Side-chain swaps in a nanobody against a Piscirickettsia FliL protein

The target was a flagellar basal body-associated FliL family protein from Piscirickettsia.

Target sequence: MKKVELKESLGYLEFDPPFTLRFLDASGRYQLLRLDFALAFQPKADYPKLLSKMPEMRHEVLSAIHNFTSNELATTSGRQKLKGELLAKMRKITKPVLKGQGQIKFVLITFMVMQ

Starting nanobody, numbered sequentially along its chain: QVQLVESGGGLVQAGGSLRLSCAASGSISNILLMGWYRQAPGKQRELVAAIDRYDTTSYADSVKGRFTISRDNAKNTVYLQMNSLKPGDTAVYYCNLLLSRSRRLYEYWGQGTQVTVSS

In silico complex, binder last:
Amino acid sequence: MKKVELKESLGYLEFDPPFTLRFLDASGRYQLLRLDFALAFQPKADYPKLLSKMPEMRHEVLSAIHNFTSNELATTSGRQKLKGELLAKMRKITKPVLKGQGQIKFVLITFMVMQ
Amino acid sequence: QVQLVESGGGLVQAGGSLRLSCAASGSISNILLMGWYRQAPGKQRELVAAIDRYDTTSYADSVKGRFTISRDNAKNTVYLQMNSLKPGDTAVYYCNLLLSRSRRLYEYWGQGTQVTVSS
């Protein structure tokens, strides 16, 4: 749905496929965590520039998630910390292609499940 | 079809407080994010605050520590508590809703509510 106000709205870049981690707990059972992310950014025209950095961004997202436990991510504070670390990393990766004109505004968790 | 009803704007002196509310109704299953944006004359619309379905929040640097976003899931309502208001906070504030439908992202905007902070 495109209108004049949409020129000023955020773009959303979804990470596909989602991120899946498996951990062994103390009892030897696997813990499965699935996280779906999107980046909110502006202006929307920067979508191709951000997409060009997807491999590097995916690597850094995986690295960051591995620093958290499932127990931490089950809490609001843990999720907030992860989002903050990801935002900083994504901004650093994309700054050269955005050239000071565009910006990643926040990281959005679109889906999360822990089993 | 989605309706967003905003309220709580107005005129306030610098240092004062306002609380904005936005209630969502209609075809609103699977809300991913609710938030507030603002646009001052001659400026681009900017994110002020957003809260996702997992209760994590995002704030513009200019409002951190002064503004607090919260939501009431039962009412599909998002609130923005604005404290220590400054003249630079003067803008039209827009409620925003992002939802997922059939694996597509849909974005909806309210009509906006004016906030004016006088010195």

All structures and binding effects described here were computed, and none was measured.

1. Given Leu33→Glu in the binder's CDR1, the variant was expected to fall short of the baseline, at this point the starting nanobody, in binding the target. Leu33 had rested against the target's Phe106 and Leu108, whereas the glutamate form could not be placed reliably. A carboxylate is costly to strip of water, and these hydrophobic strand residues probably offered nothing in return. Leucine stayed.

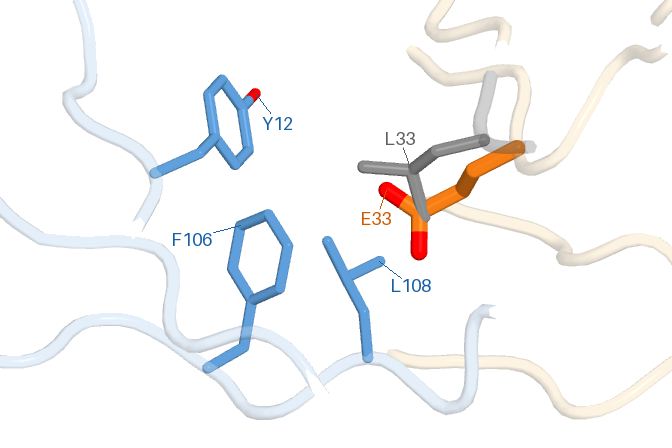
Leu33→Glu, with the old side chain in gray, the new one in orange, and target residues Tyr12, Phe106 and Leu108 in blue. Each close-up shows one of several predicted models, with close polar atoms joined by dashes; the text goes by what most predictions agree on, which may be fewer bonds.

2. Carrying Asp52→Arg in CDR2, the nanobody was predicted to be a weaker binder than the baseline. Asp52 had formed a salt bridge with the target's Lys83 and touched its Leu108. No dependable complex emerged for the variant, but a likely explanation was that arginine put a long, positive side chain beside the lysine, turning attraction into repulsion. Aspartate was kept.

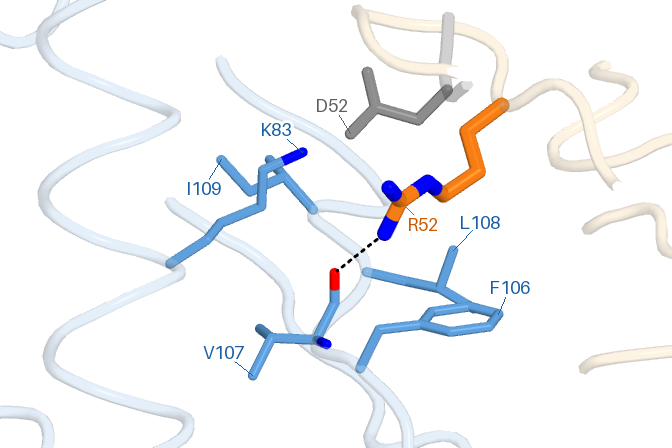
Asp52→Arg, shown with target residues Lys83, Phe106 and Leu108.

3. The form with Leu33→Phe in CDR1 and Ser58→Pro in CDR2 performed far worse against the target than the baseline in the predictions. Both original residues had touched the target's Phe106, and the variant's binding mode was uncertain. Phenylalanine may have crowded the site, or proline may have distorted the binder's backbone, but the two effects could not be separated. Neither swap was kept.

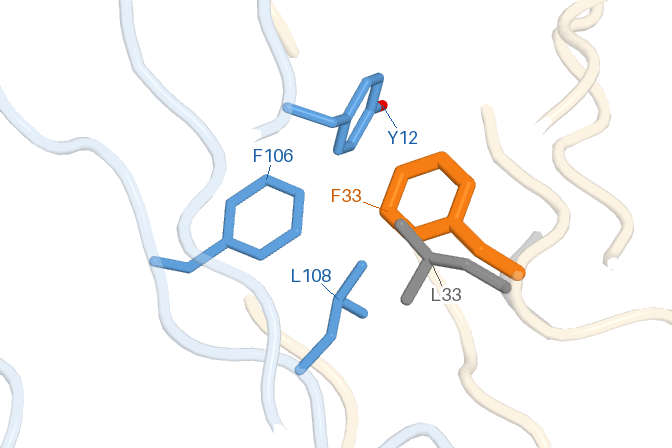
Leu33→Phe, shown with target residues Tyr12, Phe106 and Leu108.

4. For the CDR3 variant Glu107→Ile, computed affinity was far higher than the baseline's. Glutamate had hydrogen-bonded to the target's Ser9, while isoleucine lay against the ring of its Tyr12, a suitable partner for a hydrophobic side chain. The nanobody also repositioned. Its framework Tyr37 exchanged packing against target Leu10 for a hydrogen bond to that residue's backbone and a contact with Ser9, and its Asn30 bonded to the backbone of target Thr110. Binder Leu33 left target Leu108, and binder Leu47 left target Phe106. The gain may therefore have owed as much to the new seating as to the isoleucine contact. This variant became the baseline.

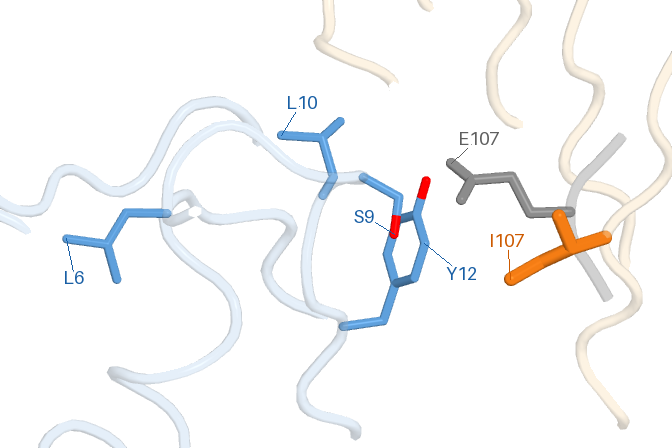
Glu107→Ile, shown with target residues Leu6, Ser9, Leu10 and Tyr12.

5. Here Ser100→Arg and the reversal Ile107→Glu, both in CDR3, were examined, and modelled binding was enhanced. Ser100 had only grazed the target's Thr110. Arginine reached far enough to form a salt bridge with target Asp36 and lie along Thr110 and Phe111, which apparently outweighed the like charge of the target's nearby Arg34. The restored Glu107 made little contact, and the binder's Asn30 lost its hydrogen bond. Because this variant differed from the starting nanobody only at position 100, its advantage over that sequence belonged to arginine. Whether the reversal itself helped was unknown. The variant became the baseline.

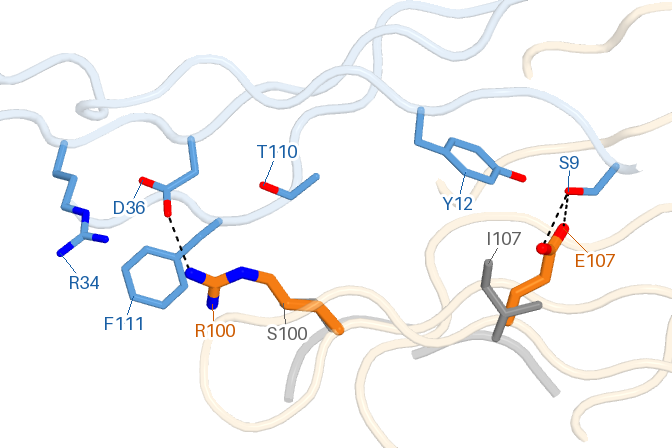
Ser100→Arg and Ile107→Glu, shown with target residues Ser9, Tyr12, Arg34, Asp36, Thr110 and Phe111.

6. In the computational screen, Leu32→Phe in CDR1 was predicted to weaken binding greatly. Phenylalanine kept leucine's contact with target Thr110 and added one with Leu108, but the nanobody moved. Its Tyr37 lost the target's Ser9 and the bond to the Leu10 backbone, while its Leu47 slid from target Leu10 to Phe106, much as in the starting complex. The larger ring seemed to gain a local contact at the expense of the overall fit. Leucine was retained.

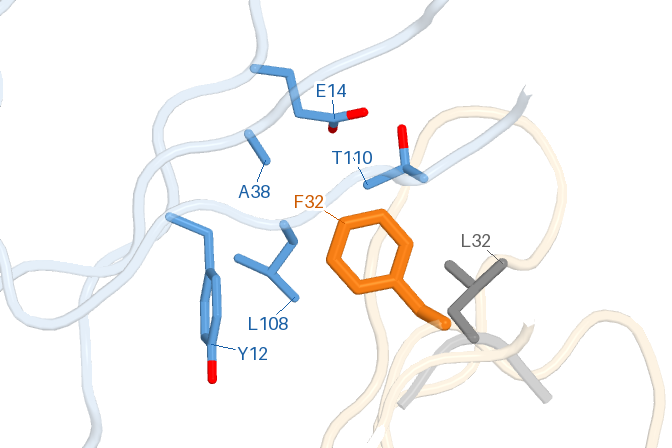
Leu32→Phe, with the old binder laid onto the new pose, near target residues Tyr12, Leu108 and Thr110.

7. Given Leu33→Trp in CDR1 and Tyr54→Lys in CDR2, the variant was expected to fall far short of the baseline. Leu33 had touched the target's Tyr12 and Phe106. Tyr54 had lain against the target helix bearing Arg79, Gln80 and Lys83, hydrogen-bonding to the first two. The variant gave no trustworthy structure. Tryptophan may have been too bulky, and lysine may have been repelled by the positive helix, but neither could be blamed alone. Both were dropped.

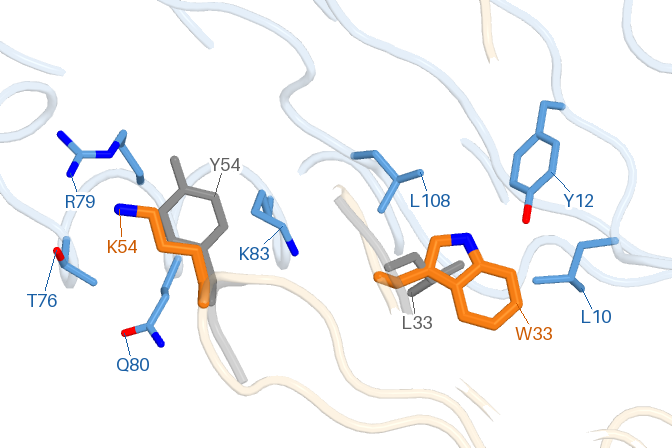
Tyr54→Lys and Leu33→Trp, laid onto the earlier design's pose, with target residues Tyr12, Arg79, Gln80, Lys83 and Leu108.

8. Carrying Leu32→Lys in CDR1 and Ala50→Tyr in CDR2, the nanobody was modelled as a much weaker binder than the baseline. Leu32 had contacted target Thr110, and the small methyl group of Ala50 had met target Phe106. The variant's placement was unresolved, so a shortage of room for tyrosine and the cost of partly burying lysine both remained possible causes. The baseline stood.

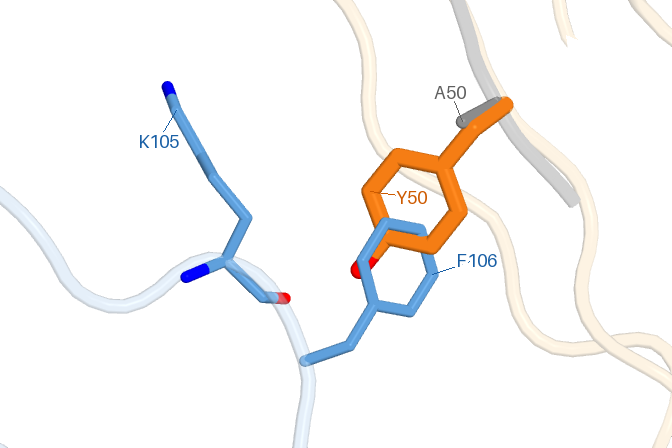
Ala50→Tyr, laid onto the earlier design's pose, with target residues Lys105 and Phe106.

9. Against the target, the Leu33→Arg form was predicted to perform far worse than the baseline. Arginine touched target Phe106 and Leu108 but gave up Tyr12. The binder shifted, and although its Arg53 and Tyr54 gained hydrogen bonds, its Tyr37 and Leu47 lost their hold on the target's Ser9 and Leu10. Since glutamate had also fared poorly here, this hydrophobic patch appeared to disfavor either charge. Leu33 remained.

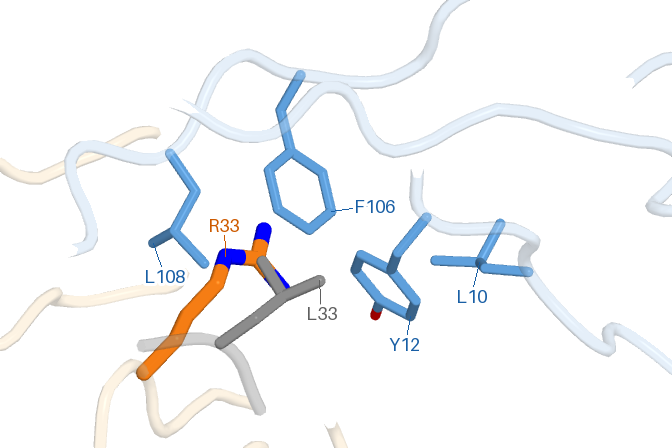
Leu33→Arg, shown with target residues Leu10, Tyr12, Phe106 and Leu108.

10. For the CDR2 variant Thr56→Asn, predicted affinity was higher than the baseline's. Threonine had hydrogen-bonded to the target's Lys83. Asparagine bonded to Gln80 on the same helix and kept the contact with target Phe106. An amide can both donate and accept hydrogen bonds, which may have made it a good match for glutamine, even though the binder's Tyr54 lost its backbone bond to target Gln80 and its contact with Ile109. Asn56 was carried forward.

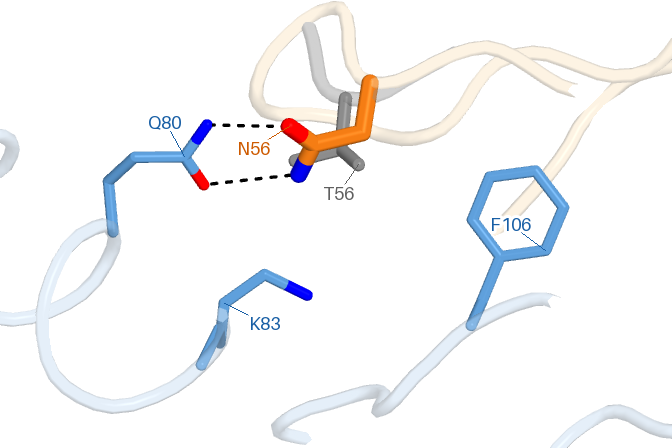
Thr56→Asn, shown with target residues Gln80, Lys83 and Phe106.

11. Here Arg100→Ile in CDR3 was examined, and computed binding was diminished. Isoleucine still touched target Thr110 but lost the salt bridge to Asp36 and the contact with Phe111. The binder's Leu33 also parted from target Tyr12. Relief from the like charge of target Arg34 evidently did not compensate, suggesting that arginine's reach and charge were useful together. Arg100 stayed.

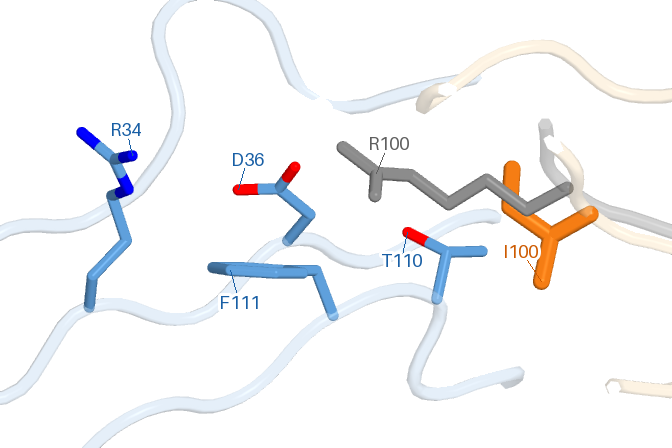
Arg100→Ile, shown with target residues Arg34, Asp36, Thr110 and Phe111.

12. In the screen, Ser58→Asp in CDR2 was predicted to weaken binding. Serine had sat against the target's Lys105 and Phe106. Aspartate kept the latter contact and made a salt bridge with target Lys83, but the nanobody moved as in variant 6, breaking the bond between its Tyr37 and the target's Leu10 backbone. The new ion pair may have drawn it out of a better position. The swap was discarded.

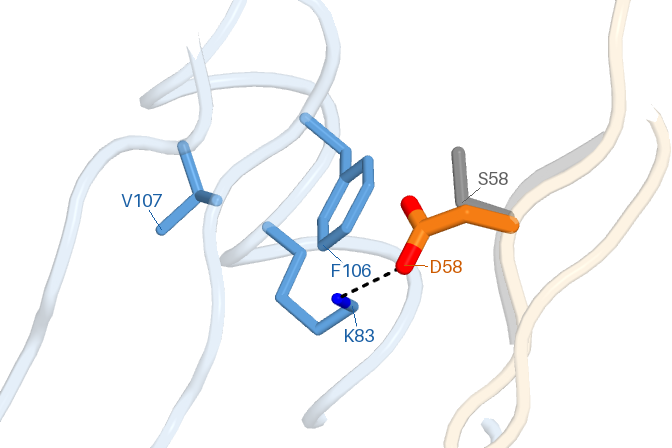
Ser58→Asp, with the old binder laid onto the new pose, near target residues Lys83, Phe106 and Val107.

13. Given Ser58→Asn, the variant was expected to bind far less well than the baseline. Asparagine also engaged target Lys83, this time through a hydrogen bond, while still touching Phe106. Again the binder shifted and its Tyr37 lost the bond to target Leu10, and its Leu33 also lost target Tyr12. Negative charge alone thus seemed an unlikely cause of the previous result, although the contacts did not clearly explain why asparagine cost more. Serine was kept.

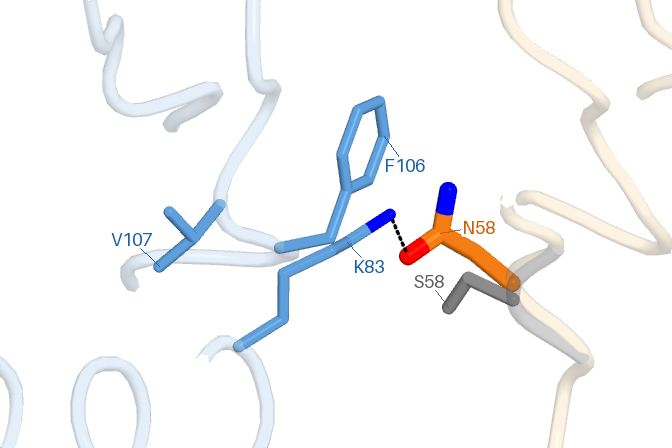
Ser58→Asn, with the old binder laid onto the new pose, near target residues Lys83, Phe106 and Val107.

14. Carrying Arg53→Asp in CDR2, the nanobody was predicted to be a stronger binder than the baseline. Arginine had merely brushed target Ile109, and aspartate made only glancing contact with target Lys83, so direct contacts explained little. Reversing the charge may have suited the target's nearby Arg79 and Lys83, and the binder's Tyr54 regained its backbone hydrogen bond to target Gln80. Asp53 joined the baseline.

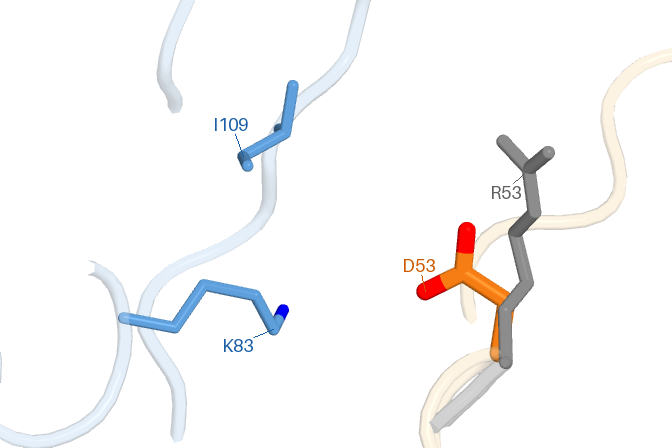
Arg53→Asp, shown with target residues Lys83 and Ile109.

15. The form with Leu32→Thr and Tyr54→Glu performed worse than the baseline in the predictions. Thr32 touched target Leu108 in place of Thr110. Glu54 formed salt bridges with target Arg79 and Lys83, and binder Asp53 gained one with that lysine too. However, the tyrosine's packing against Lys83 disappeared, as did the bond from binder Asn56 to target Gln80. Exposed salt bridges often yield little because water competes for them, though either swap could have caused the decline. Neither was retained.

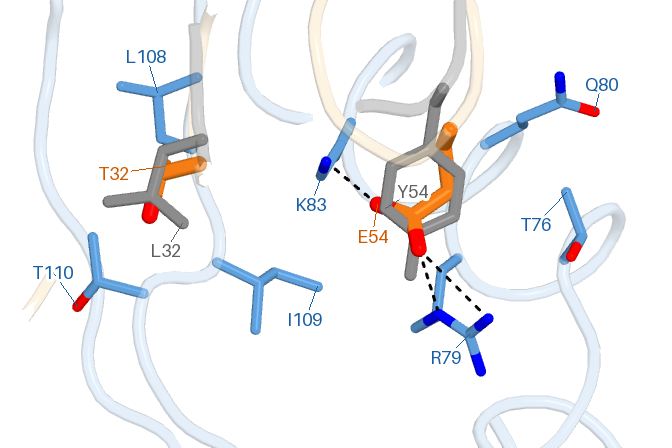
Tyr54→Glu and Leu32→Thr, shown with target residues Arg79, Gln80, Lys83, Leu108 and Thr110.

16. For the CDR2 variant with Ile51→Leu and Tyr54→Gln, computed affinity was lower than the baseline's. Position 51 hardly met target Phe106 in either form. Gln54 stayed against target Arg79 and Gln80 but lost Thr76, Lys83 and the hydrogen bond to Arg79. New links from binder Asp53 to target Lys83 and from binder Arg100 to the target's Thr110 backbone did not make up the difference. Losing the broad aromatic ring was a plausible cause, but an effect of Leu51 within the nanobody could not be excluded. The baseline was unchanged.

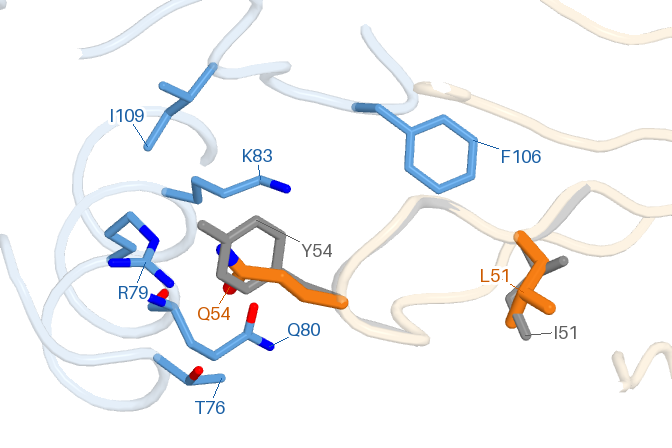
Tyr54→Gln and Ile51→Leu, shown with target residues Thr76, Arg79, Gln80, Lys83 and Phe106.

17. Here Ser58→Gln was examined, and modelled binding was essentially unaffected. Glutamine kept serine's contact with target Phe106, lay against Lys105 and hydrogen-bonded to that lysine's backbone, while binder Glu107 gained a bond to target Ser9. Unlike aspartate and asparagine, it neither engaged target Lys83 nor moved the nanobody, which may explain why it was tolerated. The added contacts brought no clear benefit, and Ser58 stayed.

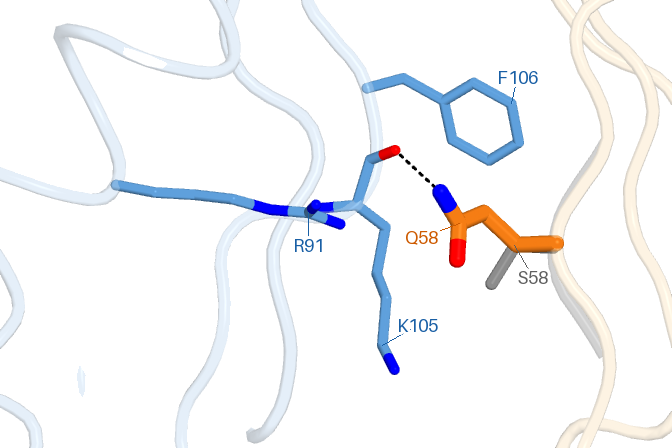
Ser58→Gln, shown with target residues Arg91, Lys105 and Phe106.

The best design overall was variant 14, which carried Arg53→Asp, Thr56→Asn and Ser100→Arg. Its interface was modelled with confidence, and it was predicted to bind far better than the starting nanobody.

Final sequence: QVQLVESGGGLVQAGGSLRLSCAASGSISNILLMGWYRQAPGKQRELVAAIDDYDNTSYADSVKGRFTISRDNAKNTVYLQMNSLKPGDTAVYYCNLLLRRSRRLYEYWGQGTQVTVSS

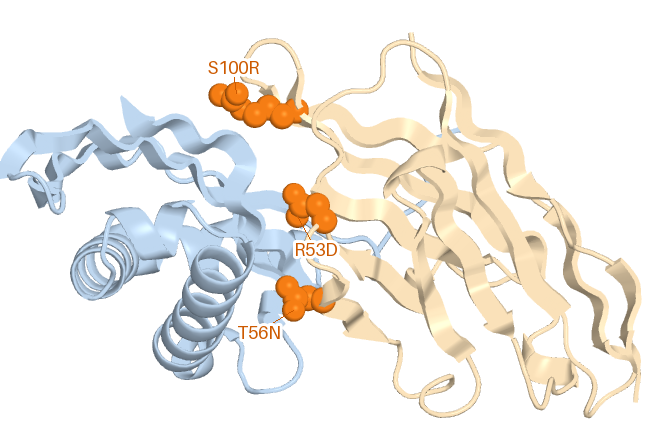
The whole final complex, with the target in pale blue, the binder in pale orange, and the side chains that differ from the start as orange spheres.

Against the target's strands, the predictions favored modest hydrophobic side chains: binder Leu32 on target Thr110, Leu33 on target Tyr12 and Phe106, and Ala50 on target Phe106. At binder position 100 they favored a long, positive arginine reaching target Asp36 and Phe111. Facing the positive helix, they favored acidic residues at binder positions 52 and 53, tyrosine at 54 and asparagine at 56, with serine or glutamine nearby at 58. Isoleucine at 107 helped on its own but was never combined with Arg100.

The predictions disfavored variants with added bulk or charge at binder positions 32 and 33, or added positive charge facing the helix. They also disfavored aspartate or asparagine at 58. Above all, they favored preserving the seating in which binder Tyr37 bonded to the target's Leu10 backbone: every variant seen to lose that bond was predicted to bind less well, whatever contacts it gained.